Mutating a minibinder against a Nitrospirota globin

An arginine stands out on one helix of the target, a globin domain-containing protein from Nitrospirota, where it forms salt bridges with glutamates of a 63-residue minibinder. The binder lays its third helix across this surface, adds contacts from its first two helices, and tucks its C-terminal tail among largely hydrophobic side chains. All structures here, and all verdicts on whether a mutation helps, harms or leaves binding alone, come from computation rather than measurement.

The target sequence: MPIRDVIASYGRCCVHPAFFDRFYEIFLASDPVIRPMFARTNFAKQKALLREGVSMLLMHLEGKPVGTACLDRIAETHSPKRMNVTARLYELWITSLVKTIKEFDGECTPEVEAEWRRALHAGVHYLMMQGVKAA

The starting binder, which is the first template: MTVKEEVEKQLEIIREVIGEEAYEANRKEFERLKKEDSKLESRDPLEIMARIFERVHEGAKFI

Co-folded model of the target and the binder:
Amino acid sequence: MPIRDVIASYGRCCVHPAFFDRFYEIFLASDPVIRPMFARTNFAKQKALLREGVSMLLMHLEGKPVGTACLDRIAETHSPKRMNVTARLYELWITSLVKTIKEFDGECTPEVEAEWRRALHAGVHYLMMQGVKAA
Amino acid sequence: MTVKEEVEKQLEIIREVIGEEAYEANRKEFERLKKEDSKLESRDPLEIMARIFERVHEGAKFI
Repeated sequence: MPIRDVIASYGRCCVHPAFFDRFYEIFLASDPVIRPMFARTNFAKQKALLREGVSMLLMHLEGKPVGTACLDRIAETHSPKRMNVTARLYELWITSLVKTIKEFDGECTPEVEAEWRRALHAGVHYLMMQGVKAA
Repeated sequence: MTVKEEVEKQLEIIREVIGEEAYEANRKEFERLKKEDSKLESRDPLEIMARIFERVHEGAKFI
């Protein structure tokens, strides 16, 4: 079950307190457009949302309705009328997250990495589709 | 099962999947919402969870 392999991988990452710190280090350095978006960010709160948001994305893909309900709220805030998070920004986010996962999950084989990319692209596709409907 | 009981069930999923800190933050907002919303038992439990999620993370970005 590919989603279960991804969920297990995420669990292995999340036991490391530094995982989300490292993600933002990579993400903020990934493109000059990113750092200004976070200029006034409380990173303690931001890391908490990222942890829960990725969890909601994975729960959504697993078919858990609470994941979908929460993802719909994320889709609205990231929609063209609000933050306007573009496909390019989501690609930088996915790439940065996968780089971080590969650093922290000692069991992240090429197969697990591929499943992660599929899951993250599916979740982002859902977010973008729901964001268009919300706009 | 009551709406409150269903929300408690969803909070336990949060504890299992995400962890104790997330559970406590979400539960704190649920306790606050119970006091604010006199018609809580007429609401969709999943909408309640989504409102709680929004309150816990007010002002933050997913990415």

Round 1 tries F62Y in the binder's tail. F62 lies against target G53, V54, I74, H78, W93 and L127, with a backbone hydrogen bond to H78. Predicted binding is far weaker, and the variant cannot be placed reliably on the target. The added hydroxyl may be awkward in this mostly nonpolar spot, but without a trustworthy structure that is a guess.

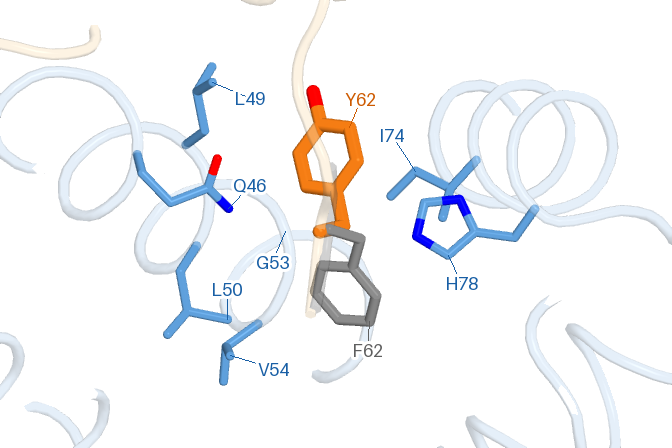
F62Y, with the old side chain in gray, the new one in orange and target residues, including V54, I74 and H78, in blue. The close-ups each come from a single predicted structure, whose polar contacts are dashed; the discussion ignores those that don't recur across predictions.

Round 2 replaces the same nestled ring with a short acid, F62D. The variant ranks worse than the template. D62 touches only target H78, while binder K61 loses target M37 and M83, and binder I63 loses V85. A new backbone hydrogen bond from binder E58 to target K45 apparently cannot make up for the lost hydrophobic packing.

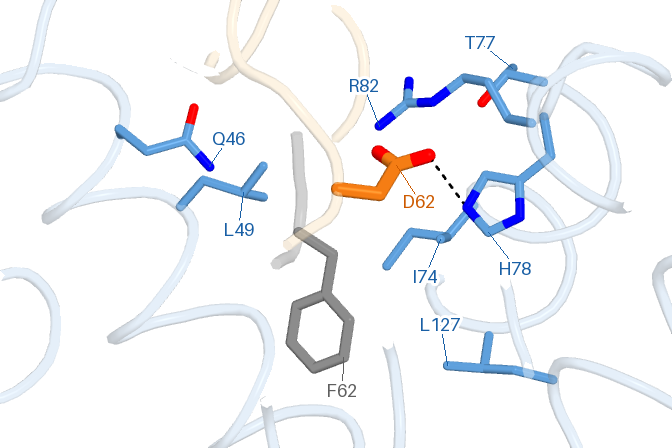
F62D among target residues including L49, I74, H78 and R82.

Round 3 moves to the first helix with V17N, where the valine rests on target M59. Computed binding goes up sharply, and this becomes the template. N17 keeps M59 and also reaches target K64. Elsewhere, binder I14 meets target M56 and the backbone of binder E58 bonds to target K45. An amide plausibly suits this spot beside a lysine better than valine does, though the other new contacts may contribute.

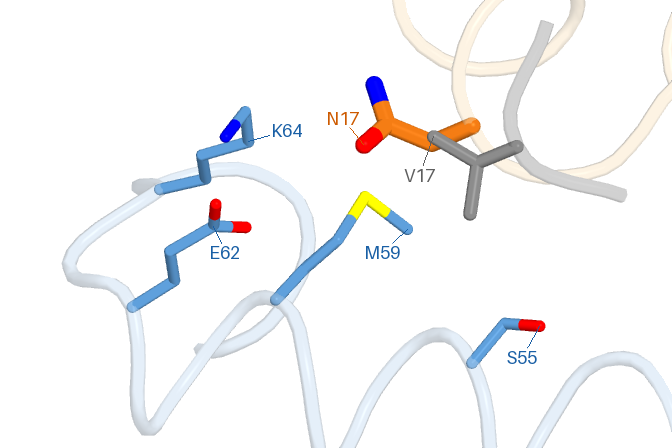
V17N beside target S55, M59, E62 and K64.

Round 4 makes F62Y in the new template, where the phenylalanine still sits among target V54, I74, W93 and their neighbours. The two designs rank about level, so the template stays. Y62 lies in a different place, against target M37, F38, M83 and V85, with a backbone hydrogen bond to Q46, and binder I63 takes up contact with H78. The tail seems able to accommodate the tyrosine here by rearranging.

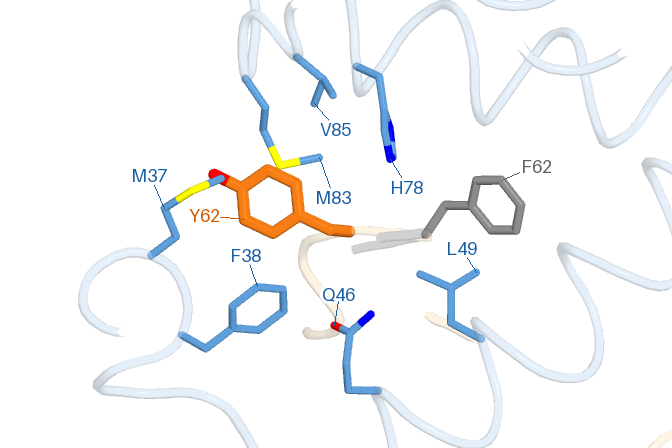
F62Y with target M37, F38, Q46, H78, M83 and V85.

Round 5 reverses a charge on the binder's third helix with R51D. The original arginine only grazes target R73. Predicted binding is essentially unchanged, and the mutation is not kept. D51 does form a salt bridge with R73, but binder E47 and E54 already pair with that arginine, so another acid may add little. The contacts of binder I14 with target M56 and binder E58 with target K45 also disappear.

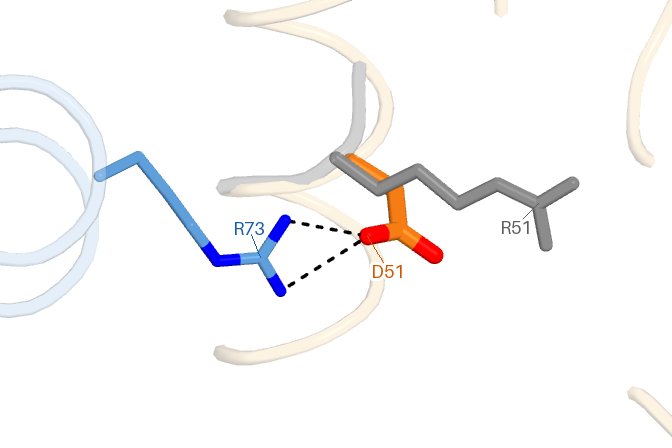
Binder mutation R51D next to target R73.

Round 6 tests A60M, at a tail alanine that touches target Q46 and L49. It scores about even with the template and is set aside. The methionine keeps L49 and extends to target I74, but binder F53 loses L49, and the backbone hydrogen bonds from binder E58 to target K45 and binder I63 to target Y24 go. The gains and losses probably cancel.

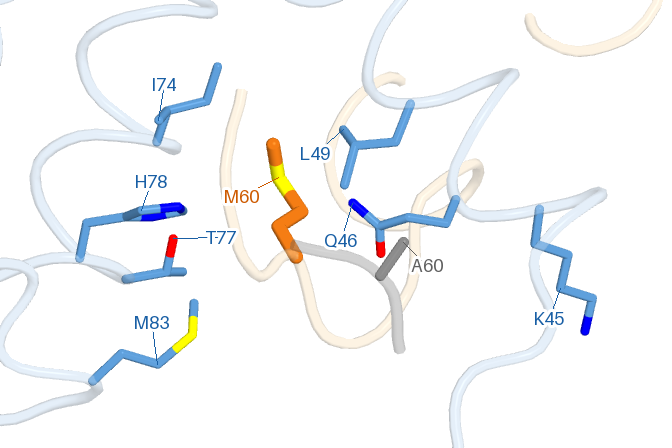
A60M with target residues including Q46, L49 and I74.

Round 7 brings E58L, at a binder loop residue that holds target K45 through a backbone hydrogen bond. Computed binding holds steady, and E58 stays. Leucine makes the same bond, as one would expect of a contact that does not use the side chain.

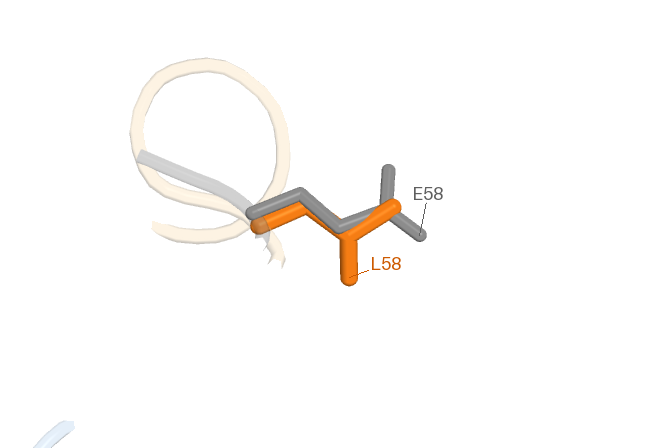
E58L, with no target residue near enough to be drawn.

Round 8 puts N26F into the second helix, where the template's asparagine now only brushes target E52. The variant comes out ahead in the prediction and takes over as the template, carrying V17N+N26F. The new ring lies on target M56, while binder I14 leaves that methionine and the backbone bonds to target K45 and Y24 drop away. Aromatic rings pack well against methionine, so the likely gain is a useful nonpolar contact in place of a marginal polar one.

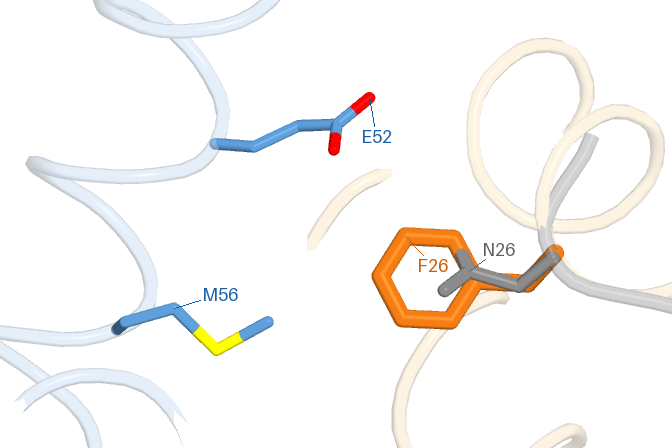
N26F alongside target E52 and M56.

Round 9 is A50I, on the face of the third helix that meets target A69 and R73. It scores far below the template. Isoleucine touches the same residues, but the salt bridge from binder E47 to R73 is lost, and binder E54 now leans on R73 and clears target E76. I suspect the branched side chain crowds the arginine out of its preferred position.

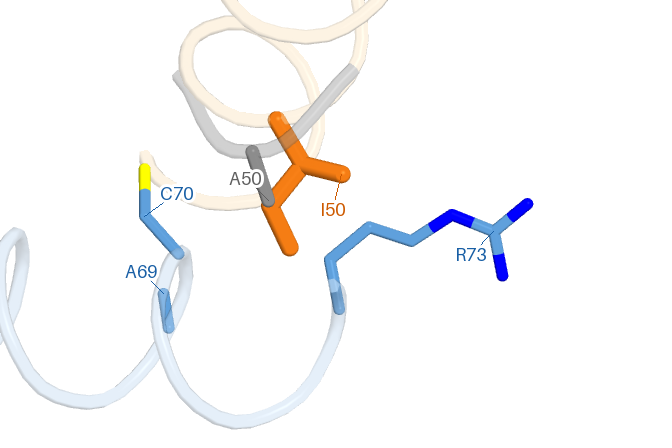
A50I facing target A69, C70 and R73.

Round 10 changes binder R51, still at the very edge of target R73, with R51H. The ranking hardly moves, and the template stands. Histidine is just as peripheral, and the only new contact is the returning backbone bond from binder I63 to target Y24. With arginine, aspartate and histidine faring alike, this position seems to matter little.

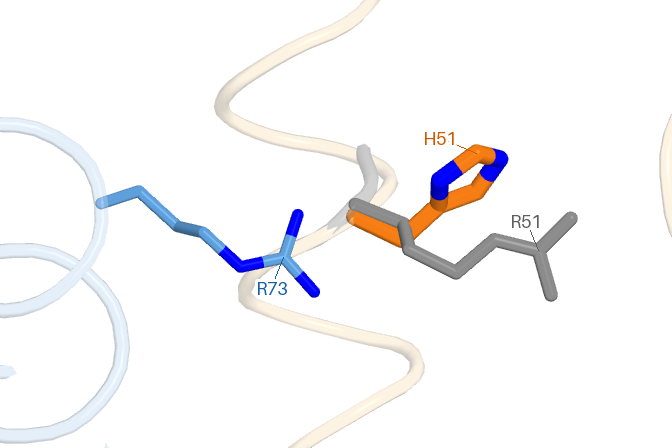
Binder mutation R51H near target R73.

Round 11 neutralizes a binder charge with E54Q. The glutamate forms a salt bridge with target R73 but also sits near the like charge of target E76. Predicted binding is about as strong as before, and the mutation is not adopted. Glutamine hydrogen bonds to R73, and the tail's bond to target Y24 reappears. Giving up both an attraction and a repulsion may be a roughly even trade.

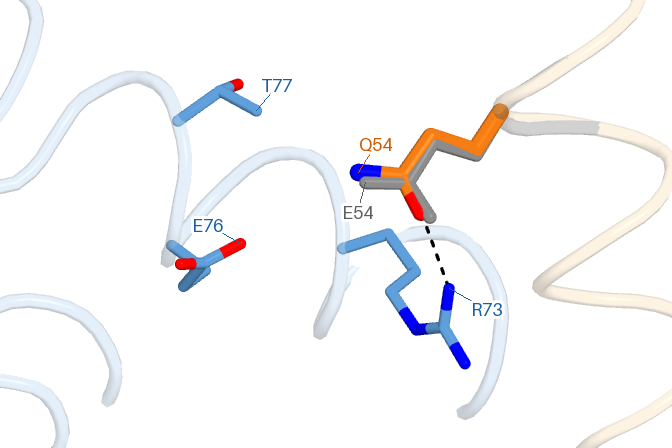
E54Q with target R73, E76 and T77.

Round 12 introduces L46H, where the binder's leucine covers target P65 and V66. Computed binding goes down. Histidine touches the same residues, so the contacts alone do not explain the drop. A polar ring is presumably a poorer partner than leucine for proline and valine.

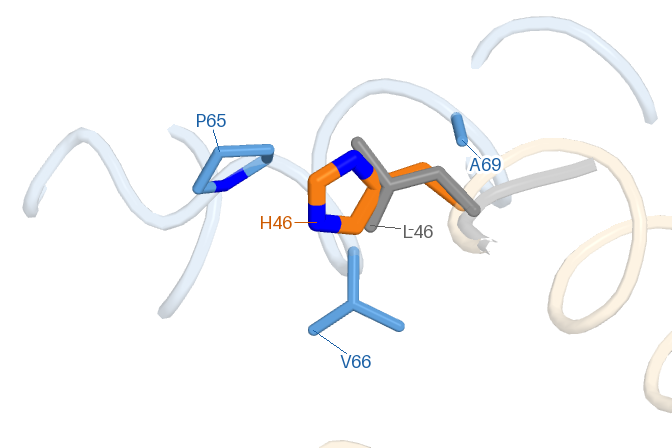
L46H against target P65, V66 and A69.

Round 13 applies F62Y to the V17N+N26F template, in which F62 rests just on target W93. The variant falls far behind in the prediction. Y62 leaves W93 for target L49, I74 and H78, with a backbone bond to H78, while on the binder's third helix F53 loses target L49 and H57 loses target A48. Tyrosine has not reached W93 in any reliable model, and its cost seems to depend on how the tail resettles in each template. Here that appears to disturb the helix.

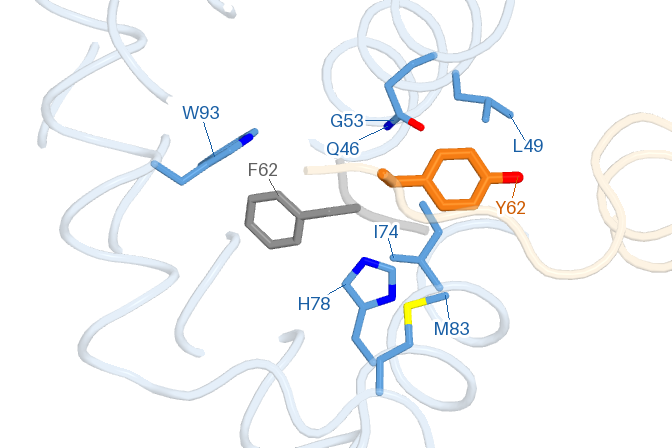
F62Y amid target residues including L49, I74, H78 and W93.

Round 14 alters the binder's C-terminal residue with I63N. The isoleucine sits against target W93, and its backbone bonds to target H78. This ranks far worse, and the modelling finds no dependable placement for the binder. A reasonable inference is that the tail needs a hydrophobic tip to stay seated.

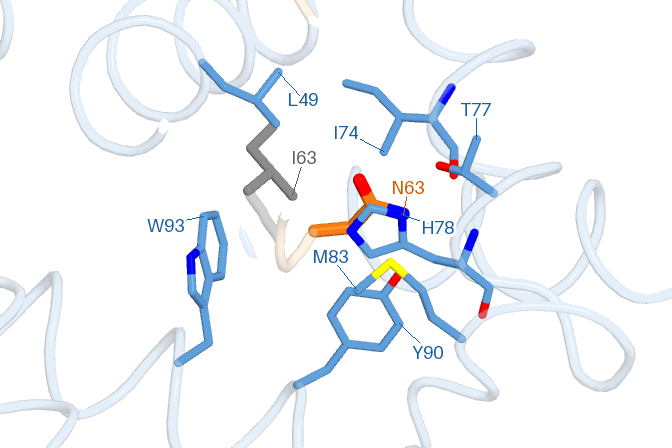
I63N, laid onto the template's pose, with target I74, H78, Y90 and W93.

Round 15 swaps a charge in the tail with K61E. The lysine hydrogen bonds to the backbone of target M37, touches target M83, and bonds through its own backbone to target Q46. The prediction is close to a tie, so K61 remains. Glutamate loses the M37 bond but keeps the rest, and binder F62 picks up target L49. The lysine's amino group therefore looks dispensable.

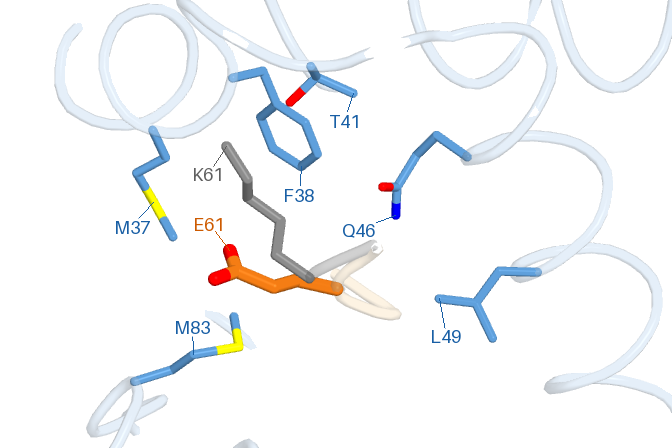
K61E with target residues including M37, Q46 and M83.

Round 16 makes I18E in the first helix. The isoleucine fits against target E52, S55 and M59, with a backbone hydrogen bond to target R51. Predicted binding is much weaker. Glutamate keeps the backbone bond and S55, but loses M59 and brings its charge close to E52, which binder A22 no longer touches. Repulsion and lost packing probably act together, and regaining the tail's bond to target Y24 does not offset them.

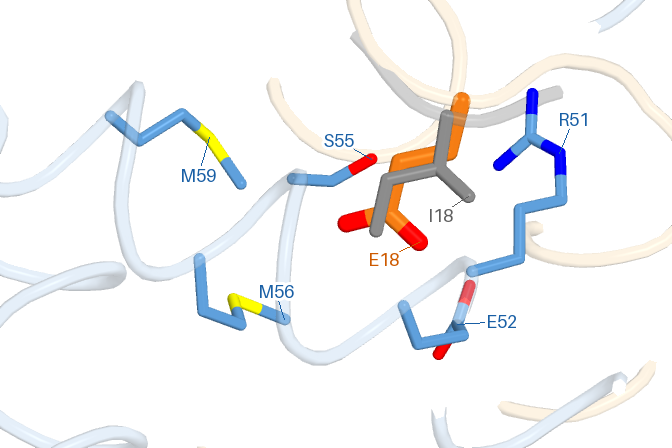
I18E beside target R51, E52, S55, M56 and M59.

The best design overall is V17N+N26F, which ranks far better than the start and has a confidently predicted interface.

Its sequence: MTVKEEVEKQLEIIRENIGEEAYEAFRKEFERLKKEDSKLESRDPLEIMARIFERVHEGAKFI

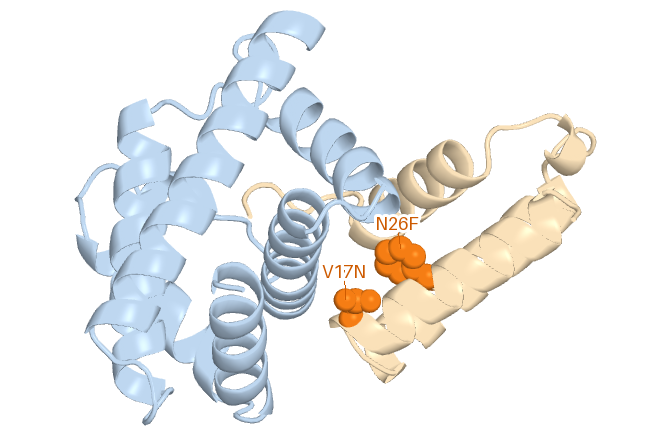
The whole final complex, with the target in pale blue, the binder in pale orange and the V17N and N26F side chains as orange spheres.

The predictions favor a binder that covers this target's nonpolar patches and meets their edges with polar groups. Around target M56 and M59, that means isoleucine at binder position 18, an aromatic ring at 26, and asparagine rather than valine at 17, next to target K64. On the third helix they favor leucine at 46 over target P65 and V66, and a small residue at 50, with E47 and either glutamate or glutamine at 54 engaging target R73. Binder F53 and H57 also sit centrally in the modelled interface, though neither is mutated. In the tail, F62 and I63 supply the preferred hydrophobic side chains against target W93.

The changes to avoid, by these predictions, are an acid at binder position 18 beside target E52, branched bulk at 50, histidine at 46, and polar residues at 62 or 63. Even tyrosine at 62 is tolerated in only one template. Binder positions 51, 58, 60 and 61 accept the substitutions tried without predicted gain, so an extra contact there, even a salt bridge, need not make a better design.